# Side-chain requirements of a nanobody against a PFL_4669 family protein

The nanobody examined here covers a mixed surface of helices and loop on its target, an integrating conjugative element protein of the PFL_4669 family. The helices present aromatic, small polar and charged side chains, while the long loop beside them intersperses valines among acidic and basic residues.

Target sequence: MADSEEKRTGSLHSELKIELHSHYAIGLWQGRRVEKDEDGTVVKSAIIGMPHFLNKASLINQDSLKDNPIADAAMLGMEDKLTAANSNMQALIESIGKNMQWLPKGATLSEATVSEPLDIRVYSNTPLGYRCVFLLLGFDQFARLVLQAAHYGLISRQQRYDKLSDGSRLVREIYGCAMRYRSVAVSRLDAIENNSVWQQAISEFGEPDTAVLLGTRRSIFSPPIDESSTSFLRMRDISSSLPEILTSPSSD

Starting nanobody: QVQLQESGGGLVQPGGSLRLSCAASGYPIRDSVMNWVRQAPGEGREWVSGIAEFSDDTYYADSVKGRFTIARDNVKNTLYLLMDSLKSDDTAVYYCARPQSDPVSKSTKTYWGQGTQVTVSS

In silico complex, binder last:
């Protein structure tokens, strides 16, 4: 699995190597199947894991490359959620750091880590994937600080549980958003033609925001847009609202 | 601590519909798996449906797939079970259940509601 870069020819290959040092972050990377008790009651929900999330991120990217405005809206929504999740994770890290300020300056705490960290080589064909990986790295950092604080009695056992749950939620909510994405074969050409494919898509998913459809609002995670279709839609939109502009005196 | 209160049960004819509600207090329902479990007279508990924390992932027993829909409203902190095409076999007390795992002890404690009776008879 490692060293796949050595077998590639002719293309730039970006390789990210990460280490995960807490059981909690390793568990979020690997995922898990649903767990049920003896009676079939669901006790723990499935966690898709980062590899599955990366596959979903790739699917959104591929649909966006096909000039799909529903995929463009999904990418924008994911960017917003990842931005908020990363900000909230940083706030959690800062908060636990304040709990650690009670130590005298002469004290140094050993790190709380697993004996065998997980070493991973990561590839994503979209920034969306890497941003979620960075979120998980932030959670690993947070989890280690929480475990260290709990080990040295700086927080209670209940506080440890609550804090780890808060951090885990930030990652799992991103996974859940990705799982809600369903690929639909639709493009801006279908919107231009207003054909049955387009009508079926918007009846199921709702019409995307006008700015997203016109390409004037777009995620920084999105691949380059197809300018021909968005130029057509923008010109048609201007024309439908333009009579007042055209009847204005030539004062410009 | 965690309190769960079911409502919406009643007597219904075969083929009818009901909506069960489970109002939760003490913790947000989005933070844990939520389940519906039923118990017919003289029978053991039978799991009906579950919904994952933080996602739209839903789980159904084969006996209710396509007829029942589990949902939650995180604002009202309420779990729902929409039951369609009810059969006499669906007659039971329906409970909502919230498992809570302790990551330190690895034990799981499940909080149960009081239940709501559903009776399907002609």
């Amino acid at each position: 699995m490692a060293d796949s870069e050595e077998k590639r020819t002719g293309s730039l290959h970006s390789e990210l190597k990460i280490e995960l040092h807490s059981h909690y972050a390793i568990g979020l990377w690997q995922g898990r199947r649903v767990e049920k008790d003896e009676d079939g009651t669901v006790v723990k929900s499935a966690i898709i894991g980062m590899p599955h999330f990366l596959n979903k991120a790739s699917l959104i990217n591929q649909d966006s490359l096909k000039d799909n405005p529903i995929a463009d809206a999904a990418m924008l929504g994911m960017e917003d959620k990842l931005t908020a999740a990363n900000s909230n994770m940083q706030a959690l890290i800062e908060s636990i750091g304040k709990n650690m300020q009670w130590l005298p300056k002469g004290a140094t705490l050993s790190e709380a880590t697993v004996s065998e960290p997980l070493d991973i080589r990561v590839y994503s064909n979209t920034p969306l994937g890497y941003r979620c990986v960075f979120l998980l790295l932030g959670f690993d950092q947070f989890a280690r600080l929480v475990l260290q604080a709990a080990h040295y009695g700086l927080i209670s056992r209940q506080q440890r549980y609550d804090k780890l749950s808060d951090g885990s939620r930030l990652v799992r909510e991103i996974y859940g958003c990705a799982m809600r994405y369903r690929s639909v074969a639709v493009s801006r050409l279908d919107a231009i033609e207003n054909n049955s494919v387009w009508q079926q898509a918007i009846s199921e998913f709702g019409e995307p925001d006008t700015a997203v459809l016109l390409g004037t609002r777009r995620s920084i995670f999105s691949p380059p847009i197809d300018e021909s279709s968005t130029s057509f839609l923008r010109m048609r939109d201007i024309s439908s609202s333009l009579p007042e502009i055209l009847t204005s005196p030539s004062s410009d | 601590q965690v309190q769960l209160q079911e409502s919406g049960g009643g007597l219904v004819q075969p083929g009818g519909s009901l909506r069960l509600s489970c109002a939760a207090s003490g913790y947000p329902i989005r933070d844990s798996v939520m389940n519906w479990v039923r118990q017919a007279p003289g029978e053991g508990r039978e799991w009906v449906s579950g919904i994952a924390e933080f996602s739209d992932d839903t789980y159904y027993a084969d006996s209710v797939k396509g007829r029942f829909t589990i949902a939650r409203d995180n604002v009202k902190n309420t779990l729902y079970l929409l039951m369609d095409s009810l059969k006499s076999d669906d007659t039971a007390v329906y409970y909502c259940a919230r498992p809570q795992s302790d990551p330190v002890s690895k034990s799981t404690k499940t909080y149960w509601g009081q239940g709501t009776q559903v009776t399907v008879s002609s």

All structures and changes in binding described here are computational predictions, and none has been confirmed by measurement. Residues are numbered sequentially along each chain, without an antibody numbering scheme. Each round mutates the best nanobody so far, called the incumbent, and is judged against it.

## Round 1: Y59G

Y59G removes a CDR2 tyrosine that rests against target V34 and V42 and hydrogen-bonds to the backbone of target A46. If this mutation goes ahead, the incumbent is predicted to remain the better binder. Glycine makes no lasting contact, and binder W47 loses target T41, although binder T110 gains a hydrogen bond to target D37. The tyrosine probably helps hold the target loop, and it is retained.

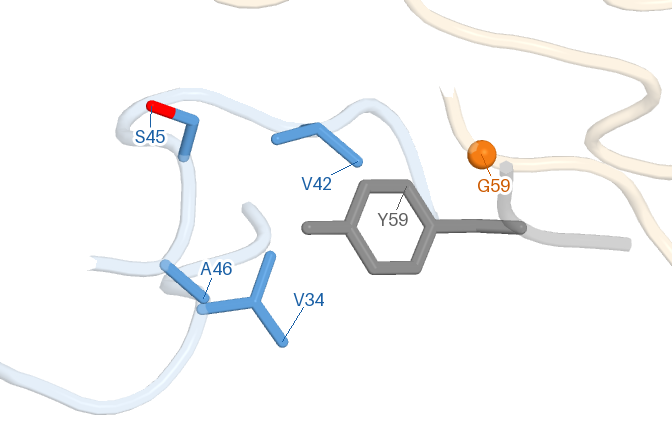
Y59G beside target V34, V42, S45 and A46, with the old side chain gray, the new one orange and target residues blue. Each close-up shows one of several predicted models, with close polar atoms joined by dashes; the text follows the consensus of the predictions, so the two can differ.

## Round 2: P103Y

P103Y replaces a CDR3 proline that only grazes target Y24. If it were made, predicted binding would be improved, so the variant becomes the incumbent. The tyrosine lies against target Y24, Y161, L164, S165 and S168, hydrogen-bonding to S168 and, through its own backbone, to target R160. Binder Y27 and S101 also reach target Y161, and binder R30 pairs with target E173. A larger side chain seems to cover helical surface that proline leaves bare.

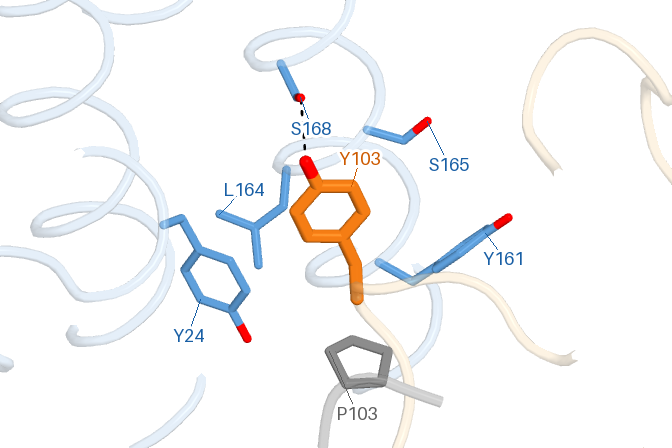
P103Y among target Y24, Y161, L164, S165 and S168.

## Round 3: N35L, F54I and Y103R

N35L alters a CDR1 residue that touches target T41 and V42 and hydrogen-bonds to the V42 backbone. F54I removes a CDR2 ring from target R169 and R172, and Y103R replaces the tyrosine just placed against the helices. Following these mutations, the complex shows severely impaired predicted binding, and the incumbent stands. No reliable pose emerges, so contacts cannot identify which change is responsible.

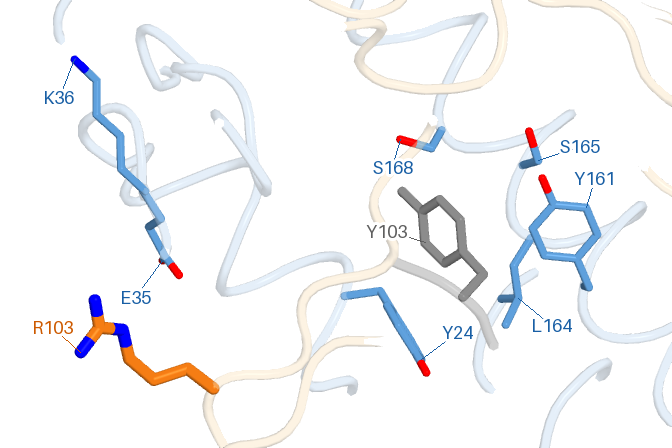
Y103R, laid onto the incumbent's pose, near target Y24, Y161, L164, S165 and S168.

## Round 4: S55V, P99V and T108Y

S55V in CDR2 and T108Y in CDR3 alter residues with no stable hold on the target, while P99V replaces a CDR3 proline touching target V43. With these mutations, the incumbent is predicted to be outperformed by a wide margin, and all three are carried forward.

Binder V99 and Y108 both meet target V43, whereas V55 only brushes target R172, E173 and G176. The pose also shifts. Binder R30, F54 and Y59 gain contact with target R169, S165 and S45, respectively, while binder Y27 leaves target Y161 and binder R30 and D31 lose their salt bridges. Better burial of target V43 is a plausible cause, but no mutation can be credited alone.

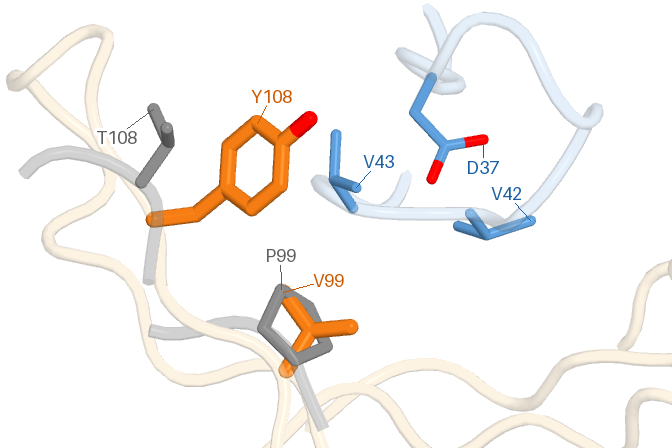
P99V and T108Y beside target D37, V42 and V43.

## Round 5: Y103L

Y103L exchanges a tyrosine that now contacts target Y24, L28 and S168 and hydrogen-bonds to the Y24 backbone, while its own backbone bonds to target R32 and K44. Were this mutation made, binding would be expected to improve, and the variant becomes the incumbent. Leucine stays against target Y24 and L28 without those hydrogen bonds. In the shifted pose, nonpolar fit apparently matters more here than polar contacts.

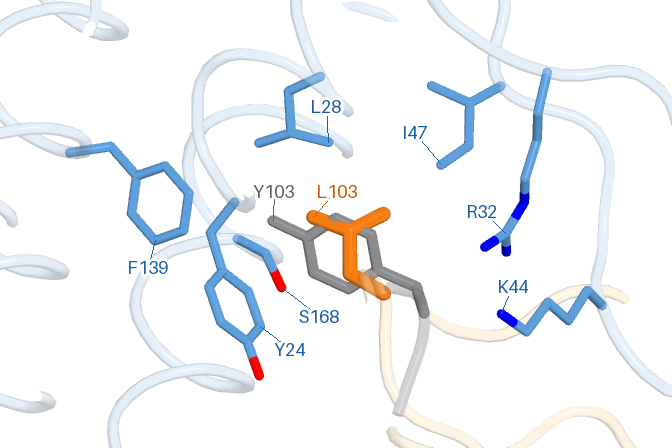
Y103L with target Y24, L28, R32, K44 and S168.

## Round 6: A52L

A52L enlarges a CDR2 alanine that lightly contacts target S45. Following this mutation, modelled binding is greatly impaired, and alanine is kept. The variant cannot be placed on the target with confidence. Because the change is isolated, a reasonable inference is that leucine lacks room here and crowds either the target loop or CDR2 itself.

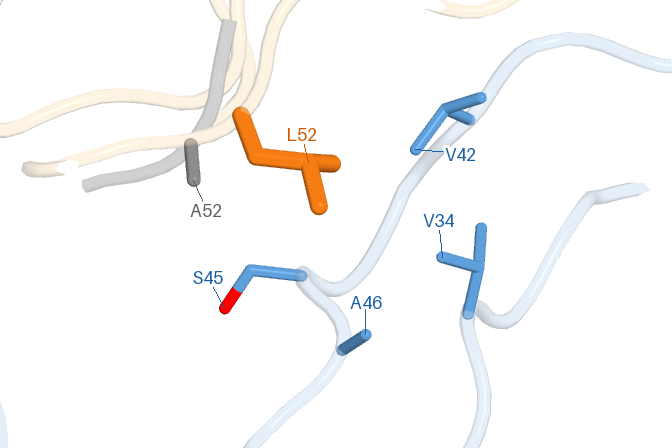
A52L beside target V34, V42, S45 and A46.

## Round 7: V55E, S101D and V104F

V55E adds charge at the fringe of target R172, and V104F enlarges a CDR3 residue lying on target H23 and Y24. S101D replaces a serine that touches target K44, hydrogen-bonds to the target V43 backbone and bonds through its own backbone to target Y161. If these go ahead, the incumbent is predicted to be much the better binder, so it stays.

Binder E55 forms a salt bridge with target R172, D101 pairs with target R32 and K44, and F104 reaches target Y24, G27, L28 and I47. However, binder D102 and L103 lose their packing against target Y24 and L28, respectively. The bulky ring may displace its neighbours, and the salt bridges may not repay the cost of stripping water from the charges.

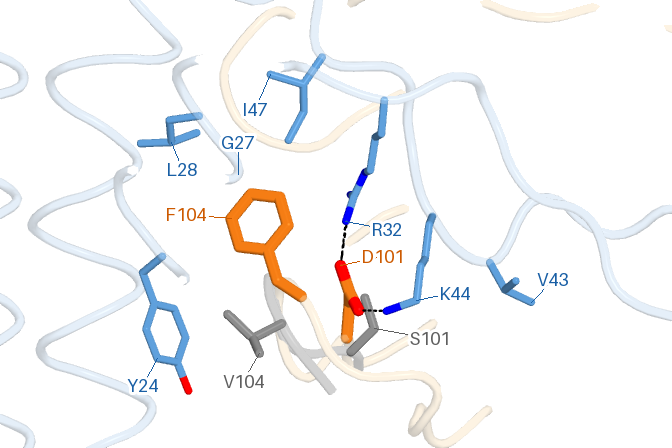
V104F and S101D with target Y24, G27, L28, R32, V43, K44 and I47.

## Round 8: Y27M, R30D and Y59A

Y27M replaces a CDR1 tyrosine that, in this incumbent, touches target Y161 and hydrogen-bonds to target D162. R30D reverses a positive charge beside target R169, and Y59A removes the ring lying along target V34, V42 and S45. If these were made, predicted binding would be compromised, so none is kept. Binder D30 gains a salt bridge to target R169, but M27 and A59 make no persistent contact. The loss of Y59 probably contributes, as it does alone in round 1.

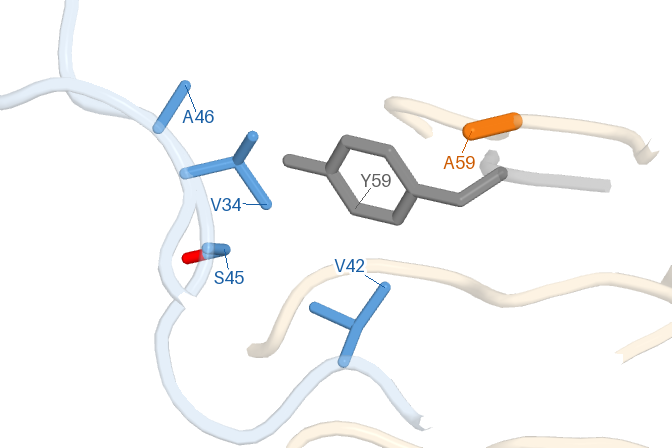
Y59A beside target V34, V42, S45 and A46.

## Round 9: D31L, N35M and S105W

D31L removes a negative charge near target D166, and N35M replaces the asparagine bonded to the target V42 backbone. S105W enlarges a residue whose backbone bonds to target K44. Following these mutations, computed binding is far weaker, and the incumbent remains. There is no trustworthy pose to interpret. Replacement of binder N35 is shared with round 3, which suggests that it matters, although neither round isolates it.

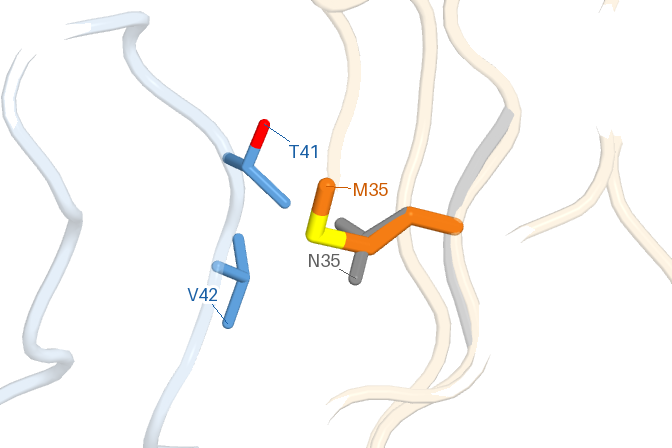
N35M, laid onto the incumbent's pose, beside target T41 and V42.

## Round 10: D31Y, S101Q and Y108H

D31Y replaces the aspartate near target D166, S101Q lengthens the serine bonded to the target V43 backbone, and Y108H changes the ring resting on that valine. If these go ahead, the incumbent is expected to bind better, and it is retained. Binder Y31 engages target Y161 and D166, and H108 still meets target V43, but Q101 lacks the serine's bond to V43. That loss or the smaller ring at 108 may outweigh the gains.

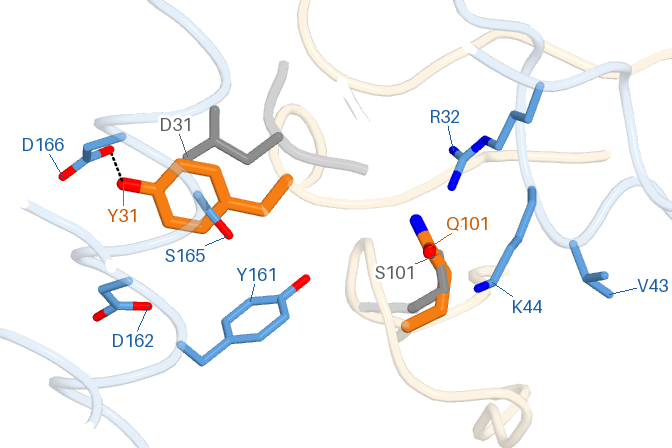
S101Q and D31Y with target V43, K44, Y161 and D166.

## Round 11: V99K

V99K puts a charge in place of the valine touching target V43. If it were made, predicted binding would be essentially untouched, so valine stays. Lysine keeps that contact, reaches target T41 and forms a salt bridge with target D37. Its hydrocarbon stem probably substitutes for valine, while the charge pair adds little.

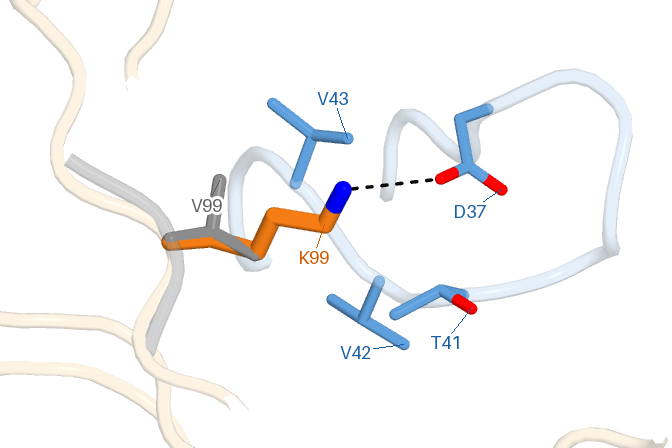
V99K beside target D37, T41, V42 and V43.

## Round 12: F54H

F54H changes the ring lying against target S165, R169 and R172. Following this mutation, the complex shows about the same modelled binding, and phenylalanine is kept. Histidine preserves these contacts and adds hydrogen bonding to target S165, while binder D31 pairs with target R169. Either flat ring seems to suit the arginine-rich surface.

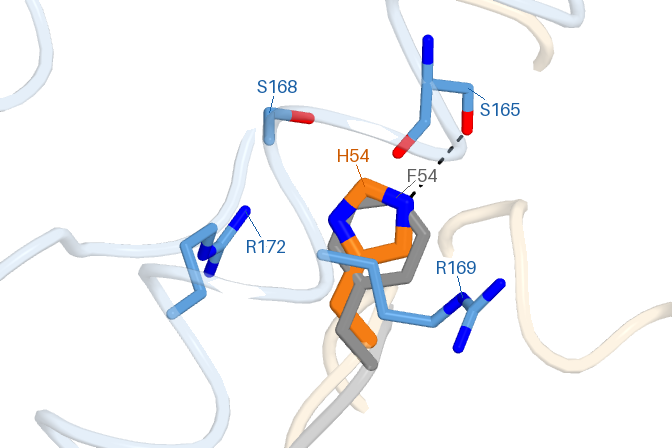
F54H with target S165, S168, R169 and R172.

## Round 13: K106D

K106D reverses a CDR3 charge in marginal contact with target K44. If it goes ahead, the incumbent is predicted merely to be matched, and so remains. Aspartate is just as peripheral and forms no salt bridge, which probably explains why the sign of the charge matters so little.

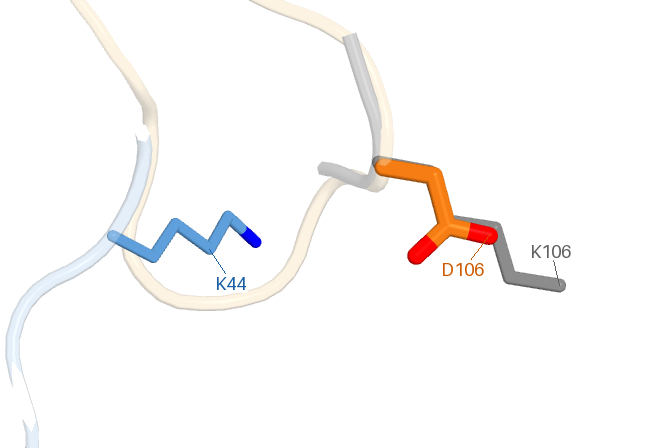
K106D near target K44.

## Round 14: V55T, V104G and Y108R

V55T alters a residue skirting target R172, E173 and G176, V104G removes the side chain on target H23 and Y24, and Y108R replaces the ring on target V43. Were these made, binding would be expected to suffer, so none is adopted. Binder T55 stays peripheral and R108 still meets target V43, but G104 scarcely reaches target Y24. The backbones of binder S101 and D102 lose their bonds to target Y161 and K44, respectively. Glycine may both reduce packing and loosen CDR3, though its effect is not isolated.

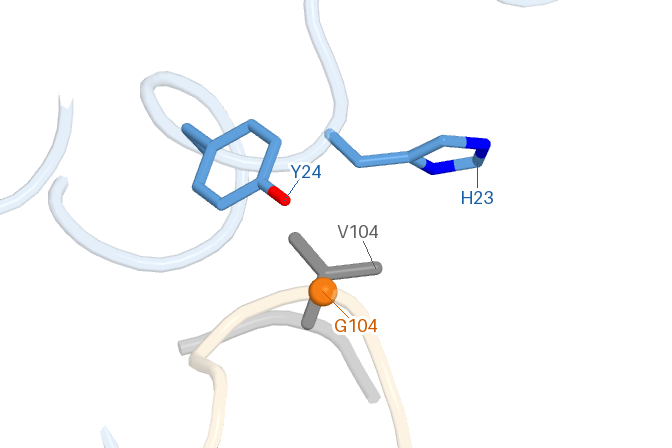
V104G beside target H23 and Y24.

## Round 15: Q100R

Q100R replaces a CDR3 glutamine resting on target Y161. Following this mutation, predicted binding is practically unchanged, and glutamine stays. Arginine keeps the contact and adds a hydrogen bond to target Q158, which may be worth little in competition with water.

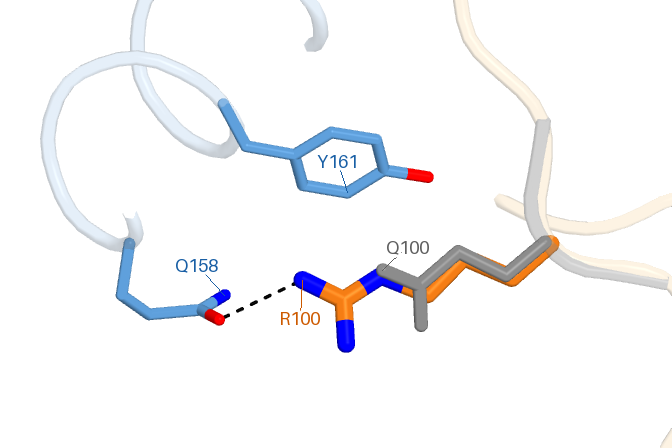
Q100R beside target Q158 and Y161.

## Round 16: S105R

S105R changes the serine whose backbone bonds to target K44. With this mutation, the incumbent is expected to be roughly equalled, and it is kept. The bond survives, although arginine brings a like charge near target R160. This position appears to contribute mainly through its main chain.

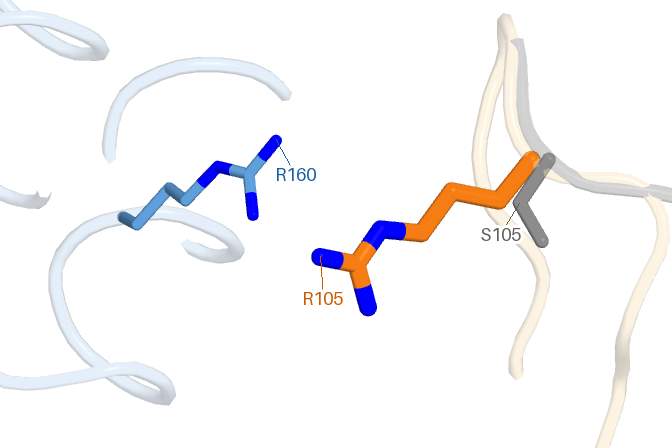
S105R near target R160.

## Round 17: F54L, V99Y and S101P

F54L removes the ring on target S165, R169 and R172, V99Y enlarges a residue touching target V43, and S101P replaces the serine bonded to target V43 and Y161. If these were made, predicted binding would be severely compromised, so the incumbent stands. No dependable pose is available to explain the result. Proline lacks both serine's hydroxyl and its backbone NH and could distort CDR3, but the other mutations may also contribute.

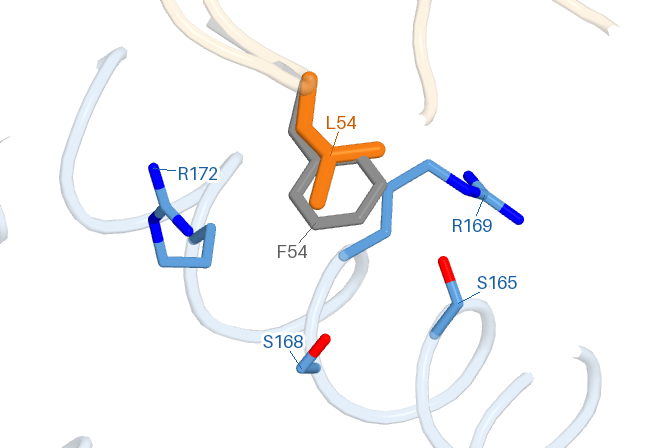
F54L, laid onto the incumbent's pose, with target S165, S168, R169 and R172.

## The final design and the target's preferences

The best design overall is the variant from round 5: QVQLQESGGGLVQPGGSLRLSCAASGYPIRDSVMNWVRQAPGEGREWVSGIAEFVDDTYYADSVKGRFTIARDNVKNTLYLLMDSLKSDDTAVYYCARVQSDLVSKSYKTYWGQGTQVTVSS

It differs from the start by S55V, P99V, P103L and T108Y, and is predicted to bind far better, with a confidently modelled interface.

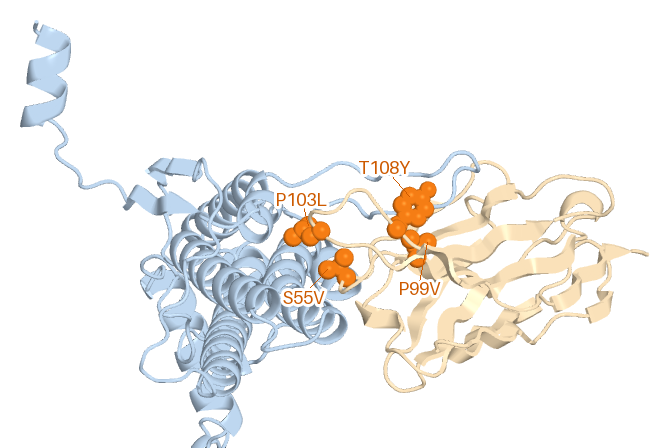
The final complex, with the target pale blue, the binder pale orange and the side chains that differ from the start as orange spheres.

Along the target loop, the predictions favor tyrosine at binder position 59, against target V34 and V42, and a small residue at 52. Binder N35 and framework W47 hold target T41 and V42, while V99 and Y108 cover target V43 and the short, polar S101 bonds to its backbone. The evidence for N35, S101 and Y108 comes only from combined mutations, and W47 is untested.

On the helices, the predictions favor moderately sized aliphatic side chains, leucine at 103 and probably valine at 104, against target H23, Y24 and L28. Phenylalanine or histidine at 54 suits target R169 and R172, and binder Y27 and Q100 cover target Y161. Positions 99, 100, 105 and 106 accept the charged replacements tried, without predicted benefit.

The predictions argue most directly against stripping Y59 or enlarging A52 to leucine, and more tentatively against replacing N35 or S101 or greatly changing the size of V104. They favor preserving close packing and backbone hydrogen bonds over trading them for additional salt bridges.